# Fitting a nanobody to a partly oily, partly acidic face of NusG

A binder for this site on NusG, a bacterial transcription termination/antitermination protein, faced a mixed surface. Nonpolar side chains, which favor burial, lay beside glutamates, which are costly to strip of water without a polar partner.

The NusG target: MSEAKWYVVHTYSGYENKVKVDIEKTIENRHLEDQILEVRVPLQEVAELKNGALKQVQKKMFPGYVLLNMVMNDDTWYVVRNTRGVTGFVGPGSKPVPLTEEEMLPLGIKKEEIQVDFAEGDTVVVTGGAWKDTVGVITALNVQKQTATINVELFGRETPVEISFAEIKQM

The starting nanobody: DVQLQASGGGSVQAGGSLRLSCVASQNIFSGAAVGWYRQVPGSQRERVALIGSVVTMYAGSVEGRFTISRDNAKNSIYLQMNNLKPEDSAVYYCRAYKGRAYWGQGTQVTVSS

Co-folded model of the target and the binder:
């Protein structure tokens, strides 16, 4: 019994979203939802203004790659490999090799769980990212996302910003 | 505690080369995933390169010009930067992932036209 693992395929640059969509259509058409569980384009988090609030959003980071959570067998391999824009699986001789636990963190597949004693109302300082050295008060916590929402001052107004636990510390 | 120290930055003319090093205070790079990042003050942090057991990946802006490598015997990770451009100017950081994340101090790279 094979279990699903995370694999990487190489694509032509610019084909990542097309490959994702095409694989997702093939999953639906061939009823492979139990075998190809997720198709993901590698992203990094950046801060953007959305509807008057700063939010962490994800943008494409590693062009030419797509991540797959899938059971590896001849049928799933064939579907993925024959998708237009896929040049091969990452691995020796293009033989698929699943990602390690350590690789899953920087690729956003697994999130580092940080044990925190943060509470709403705590004053914190941002230690990294676009908001480094900003001081703010926590207004909300999301343990599942591992983020805190803090108010920062922009243009004389308090603006909510969602920041990773890893990038804040109590004052 | 484990500390990462990035070095090798400096000033260089466009088209030039620099080699950054990241040295850990303890042997953590064997089996780790390691990333290089860069940041211009007031801008978003950008991932530059990632090396792990399975993958080696580069940001599109540096692909073909930058090479990440690992030397476990020296407990070091390197970033070879060739054909440097003014937009590559930034503070460069390394970060290691092994059981948890470890963060390094940065090194300044300045590329003049």
């Amino acid at each position: 019994m094979s279990e699903a693992k995370w694999y990487v395929v190489h694509t032509y640059s610019g084909y990542e979203n097309k490959v994702k969509v095409d694989i997702e259509k093939t999953i639906e058409n061939r009823h492979l939802e139990d075998q190809i569980l997720e198709v993901r384009v590698p992203l990094q988090e950046v801060a953007e203004l959305k509807n008057g609030a700063l939010k962490q959003v994800q943008k494409k980071m590693f062009p030419g790659y797509v991540l797959l959570n899938m059971v590896m067998n001849d049928d799933t391999w064939y579907v993925v490999r024959n998708t237009r824009g896929v040049t091969g699986f990452v691995g020796p001789g293009s033989k698929p090799v699943p990602l390690t636990e350590e690789e899953m963190l920087p690729l956003g597949i697994k999130k580092e769980e940080i044990q925190v004693d943060f509470a709403e109302g705590d004053t914190v300082v941002v230690t990294g990212g676009a908001w480094k050295d900003t001081v703010g008060v926590i207004t909300a916590l999301n343990v599942q996302k591992q983020t805190a929402t803090i108010n920062v001052e922009l243009f004389g107004r308090e603006t909510p910003v969602e920041i990773s636990f890893a990038e804040i510390k109590q004052m | 505690d484990v500390q990462l120290q990035a070095s090798g930055g400096g000033s260089v003319q466009a088209g030039g080369s620099l080699r950054l090093s990241c040295v850990a205070s303890q042997n953590i790079f064997s089996g780790a995933a390691v990333g290089w990042y860069r940041q211009v003050p007031g801008s978003q942090r950008e991932r530059v390169a990632l090396i792990g057991s399975v993958v080696t990946m580069y940001a599109g802006s540096v692909e073909g010009r930058f090479t990440i490598s690992r030397d476990n015997a020296k407990n070091s990770i390197y970033l070879q930067m060739n054909n440097l451009k003014p937009e590559d100017s930034a503070v460069y950081y390394c970060r290691a992932y092994k059981g948890r994340a470890y963060w390094g101090q940065g090194t300044q790279v300045t590329v003049s036209s």

Residues are numbered sequentially along each chain, without an antibody numbering scheme. All structures were modelled, and their binding effects were predicted rather than measured.

At the start, the binder's CDR2 loop rested Leu50 and Met57 on a nonpolar patch around NusG's Phe62 and Leu107, while its backbone hydrogen-bonded to Glu103 and Tyr65. The binder's Tyr97, in CDR3, lay against the target's Leu105 and Pro106, and framework Arg47 hydrogen-bonded to the Pro106 backbone. Each mutant was built from and compared with the incumbent, the best design so far. Mutations always refer to the binder.

## 1. L50P, Y97R and A101S

This mutant was computed to be strongly unfavorable, with no reliable binding pose. Leu50 had covered NusG's Phe62, Pro106 and Leu107, and Tyr97 had covered Leu105 and Pro106, while Ala101 only grazed Glu112. Proline can distort a strand and arginine brings charge to a nonpolar contact, so either could have been responsible.

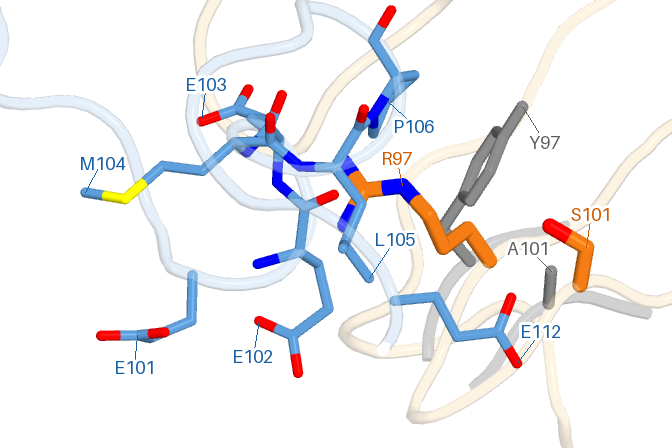
Y97R and A101S overlaid on the earlier pose near Leu105, Pro106 and Glu112, with old side chains gray, new ones orange and target residues blue. These views use one predicted model apiece and draw its polar contacts as dashes; the text counts only contacts that most of the models share.

## 2. L50T and G99H

The predicted effect was sharply negative, and no dependable pose emerged. Threonine is shorter and more polar than leucine, probably a poorer cover for the target's Phe62 patch. However, CDR3's Gly99, which had brushed Glu102, also gave up its flexibility.

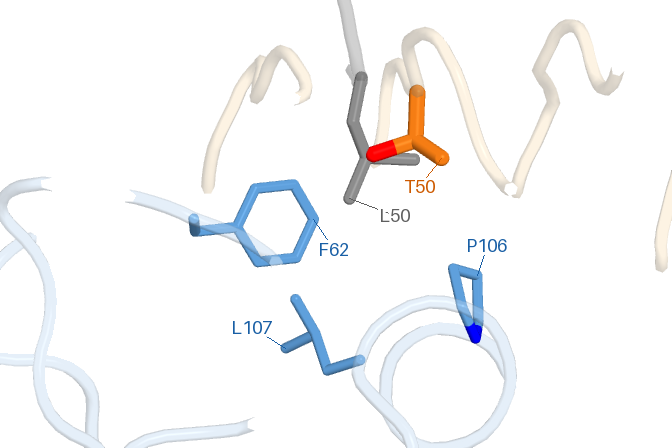
L50T beside the target's Phe62, Pro106 and Leu107.

## 3. A32S and T56I

The pair was computed to be unfavorable. Ser32 in CDR1 skimmed NusG's Glu102 as alanine had, and Ile56 kept the backbone hydrogen bond to Tyr65. Farther away, the binder's Tyr97 left Pro106 for Glu102. That loss of nonpolar contact may have mattered, but the mutated residues' own contacts offered no explanation.

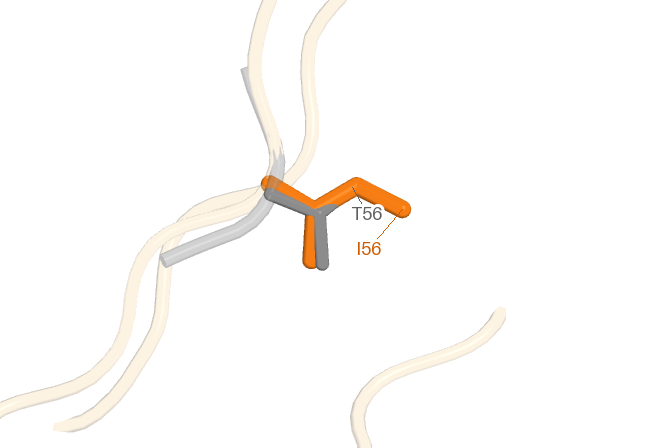
T56I, with no target residue near enough to be drawn.

## 4. A33G, S53T and Y58L

Together these had a large negative predicted effect and left the pose uncertain. Ala33 had nestled against the target's Glu102 and Glu103, Ser53's backbone had bonded to Glu103, and Tyr58 had lightly touched Met61, Phe62 and Pro63. Removing a methyl group and adding a branch near Glu103 might have spoiled a close fit.

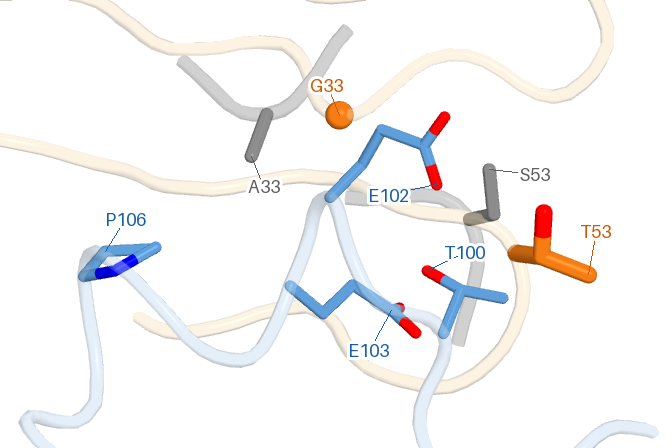
S53T and A33G near the target's Glu102, Glu103 and Pro106.

## 5. M57W and A101K

The mutant was computed to be highly unfavorable and found no convincing placement. Flexible Met57 had fitted among NusG's Val8, Phe62, Tyr65 and Leu107, where a rigid indole may have been too bulky. Lysine at 101 might have complemented nearby Glu112, but any benefit was hidden.

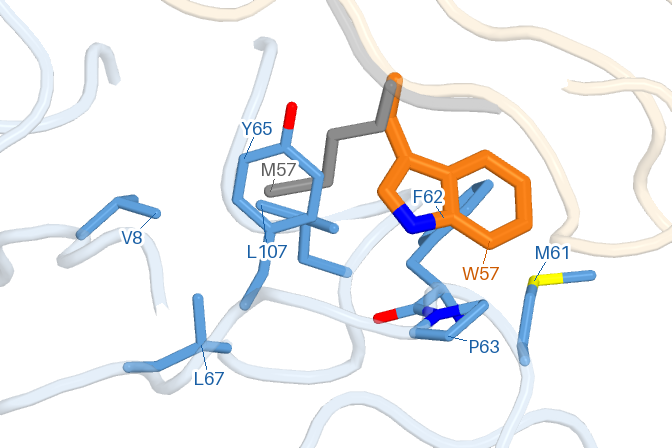
M57W overlaid on the earlier pose, among the target's Val8, Phe62, Tyr65 and Leu107.

## 6. G31N and R95L

The predicted effect was about neutral, so the incumbent stayed. Asn31 grazed the target's Glu102 just as glycine had. Leu95 lost arginine's faint contacts with Glu112 and Ala166, suggesting that these had contributed little.

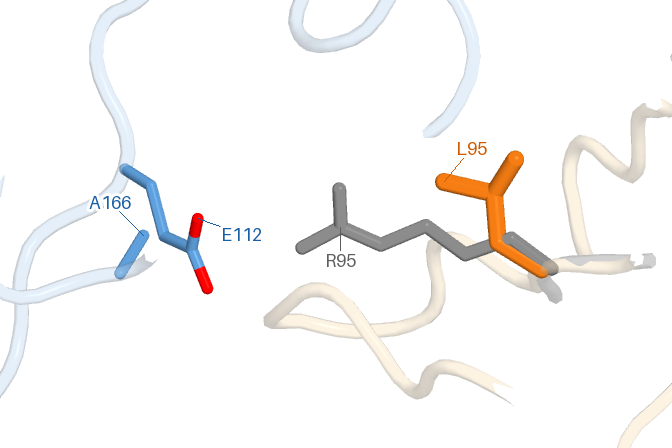
R95L near the target's Glu112 and Ala166.

## 7. A33Y and M57F

These mutations were computed to be very unfavorable, leaving no trustworthy pose. Both put rings into occupied spaces: Ala33's against NusG's Glu102 and Glu103, and Met57's beside Phe62 and Tyr65. Crowding was plausible at either position.

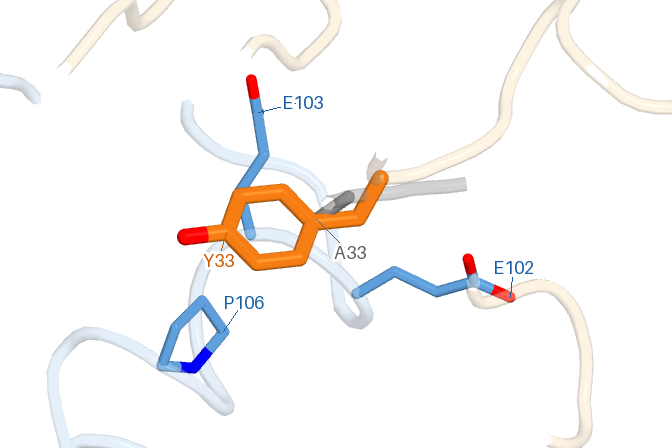
A33Y beside the target's Glu102, Glu103 and Pro106.

## 8. A32R and K98N

The predicted effect was strongly negative, again without a settled pose. The mutations moved a positive charge from CDR3 to CDR1. Both original residues had only skirted the target's Glu102, so their contacts did not explain the result.

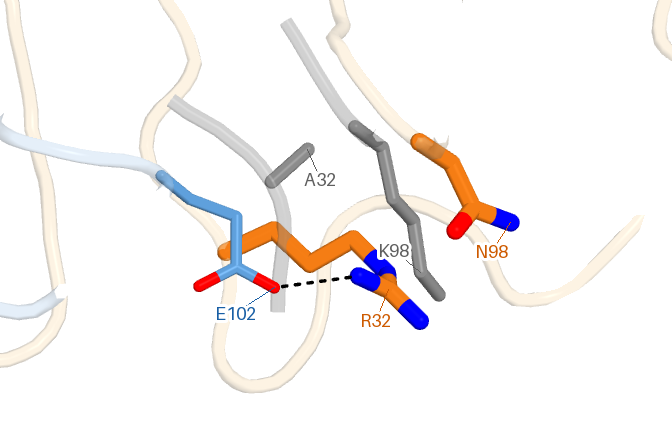
A32R and K98N near the target's Glu102.

## 9. L50I and Y97W

This pair was computed to be roughly neutral and was not kept. Ile50 retained leucine's contacts with NusG's Phe62, Pro106 and Leu107, and Trp97 lay on Leu105 and Pro106 as tyrosine had. Keeping one position aliphatic and the other aromatic apparently preserved the fit.

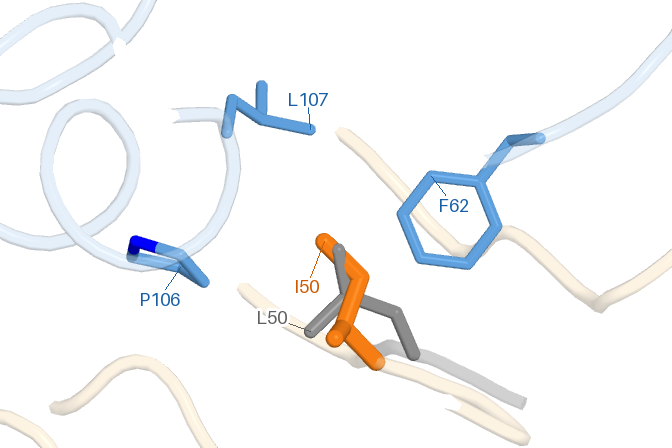
L50I against the target's Phe62, Pro106 and Leu107.

## 10. G52L and V54A

The predicted effect was strongly positive, and this mutant became the incumbent. Gly52 had scarcely reached the target's Glu103, whereas leucine pressed against both Glu103 and Leu107. Ala54 kept valine's contact with Val97 but lost Leu99 and Glu103, including a backbone hydrogen bond.

The pose also shifted. The binder's Ser43 and Ser53 gained hydrogen bonds to Gln56 and Glu103, respectively, and its Glu46 met the target's Val46. Meanwhile, Ala33 left Glu102, and Val55 lost Val8 and its backbone bond to Glu103. Leucine probably filled vacant space, perhaps helped by the smaller residue at 54, but neither mutation was tested alone.

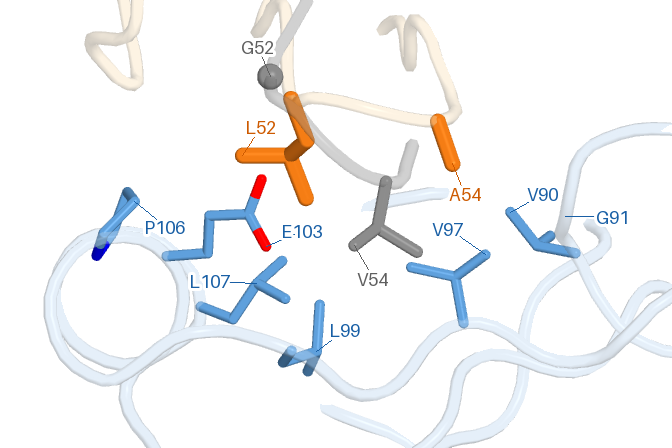
V54A and G52L near the target's Val97, Leu99, Glu103 and Leu107.

## 11. V55L and Y97K

The combination was computed to be heavily unfavorable, with no credible pose. In the new incumbent, Val55 sat against NusG's Tyr65 and Val90, while Tyr97 covered Leu105 and Pro106 and hydrogen-bonded to Glu112. Lysine could pair with a glutamate but lacks a flat face for packing, and leucine may have overfilled valine's space.

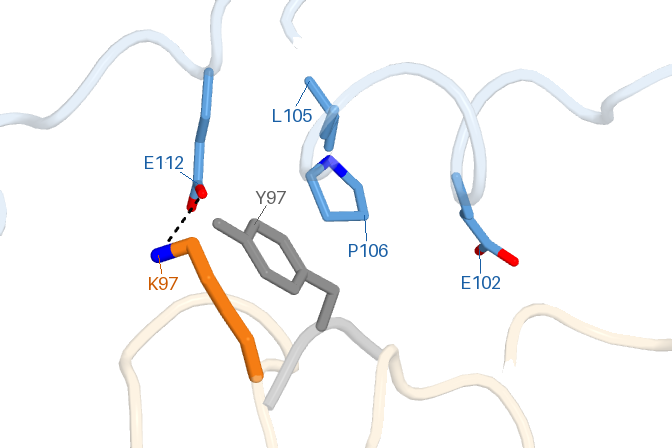
Y97K near the target's Glu102, Leu105, Pro106 and Glu112.

## 12. A32S, A33S and A54E

A large negative effect was predicted. Position 32 still made no stable contact, and Ser33 exchanged packing on NusG's Glu103 for a hydrogen bond to the Glu102 backbone. Glu54 moved from Val97 to Pro92, placing a charge by a largely nonpolar loop, possibly at a cost in hydration. As in mutant 3, the binder's Tyr97 slipped from Pro106 to Glu102.

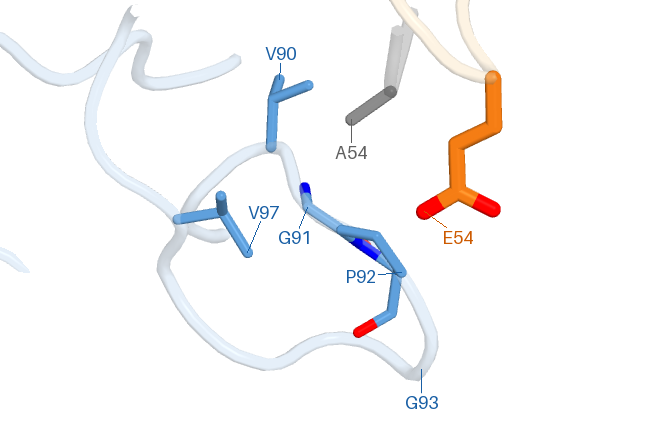
A54E beside the target's Val90, Gly91, Pro92 and Val97.

## 13. S53A, A54Y and R95I

This mutant was computed to be favorable and replaced the incumbent. Tyr54 spread across NusG's Gly91, Pro92 and Val97, where alanine had reached only Val97. Ala53 lost serine's side-chain hydrogen bond to Glu103 but kept the backbone one. Ile95 gave up a salt bridge that arginine had formed with Glu112, while the binder's Ala101 gained a backbone bond to that glutamate. The broad ring lying on proline and glycine was a plausible source of the gain, though it was not isolated.

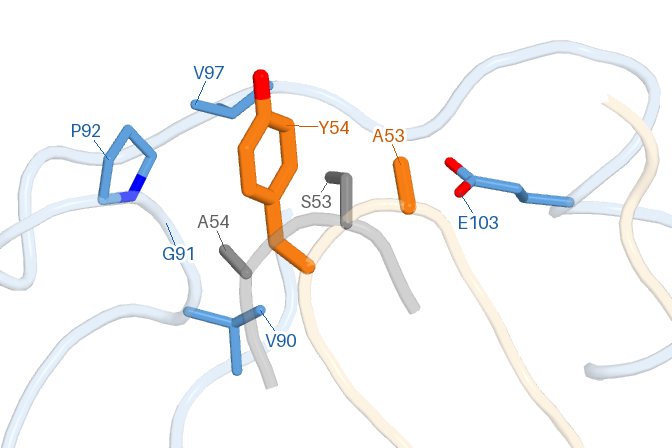
A54Y and S53A near the target's Gly91, Pro92, Val97 and Glu103.

## 14. L50F, G99E and R100P

The predicted effect was steeply negative, and the pose became unreliable. Leu50 had fitted against the target's Phe62 and Pro106, Gly99's backbone had bonded to Glu102, and Arg100 had formed a salt bridge with Glu112. The mutations added bulk, put an acid near an acid and removed an ion pair, and any of these could have hurt.

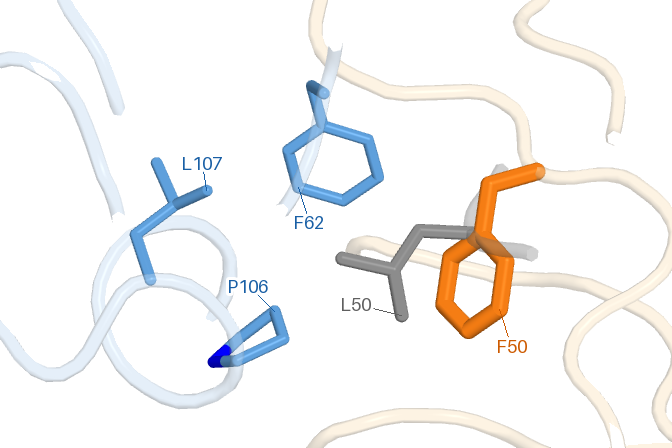
L50F beside the target's Phe62, Pro106 and Leu107.

## 15. T56I, Y97D and G99E

The trio was computed to be strongly unfavorable, and the nanobody adopted a different pose. Asp97 abandoned tyrosine's place on NusG's Glu102, Leu105 and Pro106 for Val90 and a hydrogen bond to the Gly91 backbone. Glu99 lost the bond to Glu102 and merely brushed His10 and Thr87, while position 56 traded a light touch on Tyr65 for one on Pro106. Losing the ring and adding acids near a glutamate may have displaced CDR3.

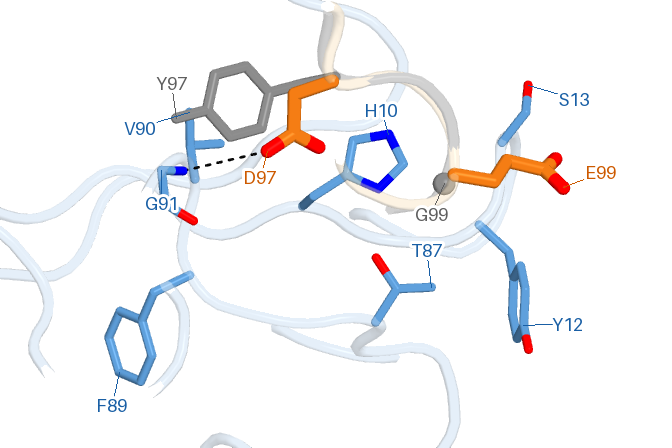
Y97D and G99E near the target's His10, Thr87, Val90 and Gly91, with the old binder overlaid on the new pose.

## The final design and what NusG asks of a binder

Mutant 13 was the best overall, carrying G52L, S53A, V54Y and R95I relative to the start. Its interface was modelled with confidence, and its predicted binding was far better than the starting nanobody's.

The final sequence: DVQLQASGGGSVQAGGSLRLSCVASQNIFSGAAVGWYRQVPGSQRERVALILAYVTMYAGSVEGRFTISRDNAKNSIYLQMNNLKPEDSAVYYCIAYKGRAYWGQGTQVTVSS

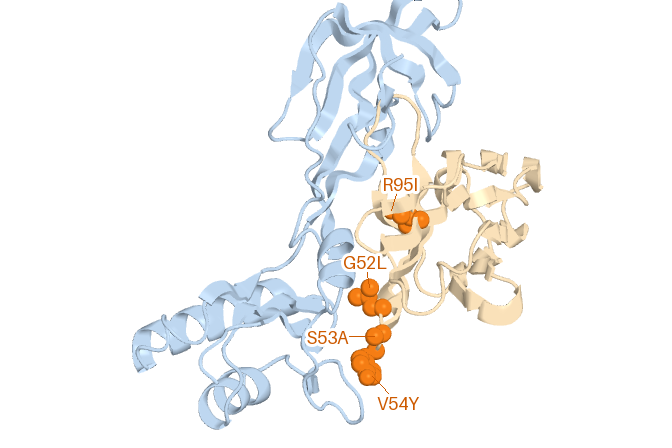
The final complex, with NusG pale blue, the nanobody pale orange and side chains that differ from the start as orange spheres.

The predictions favored a largely nonpolar CDR2: leucine or isoleucine at 50, leucine at 52 and methionine at 57 over the target's Phe62, Pro106 and Leu107 patch, with valine at 55 and tyrosine at 54 along the Val90 to Val97 loop. They also favored a small alanine at 33 and an aromatic ring at 97, facing Leu105 and Pro106.

Polar anchors completed the modelled interface. The backbones of binder residues 53, 99 and 101 bonded to NusG's Glu103, Glu102 and Glu112, respectively, Arg100 paired with Glu112, and framework Arg47 held the Pro106 backbone. Arginine at 95 appeared dispensable.

Because mutations came in groups, the warnings are tentative. The predictions argued against rings at 33, 50 or 57, proline or threonine at 50, charge at 97, acid at 54, and replacing Gly99.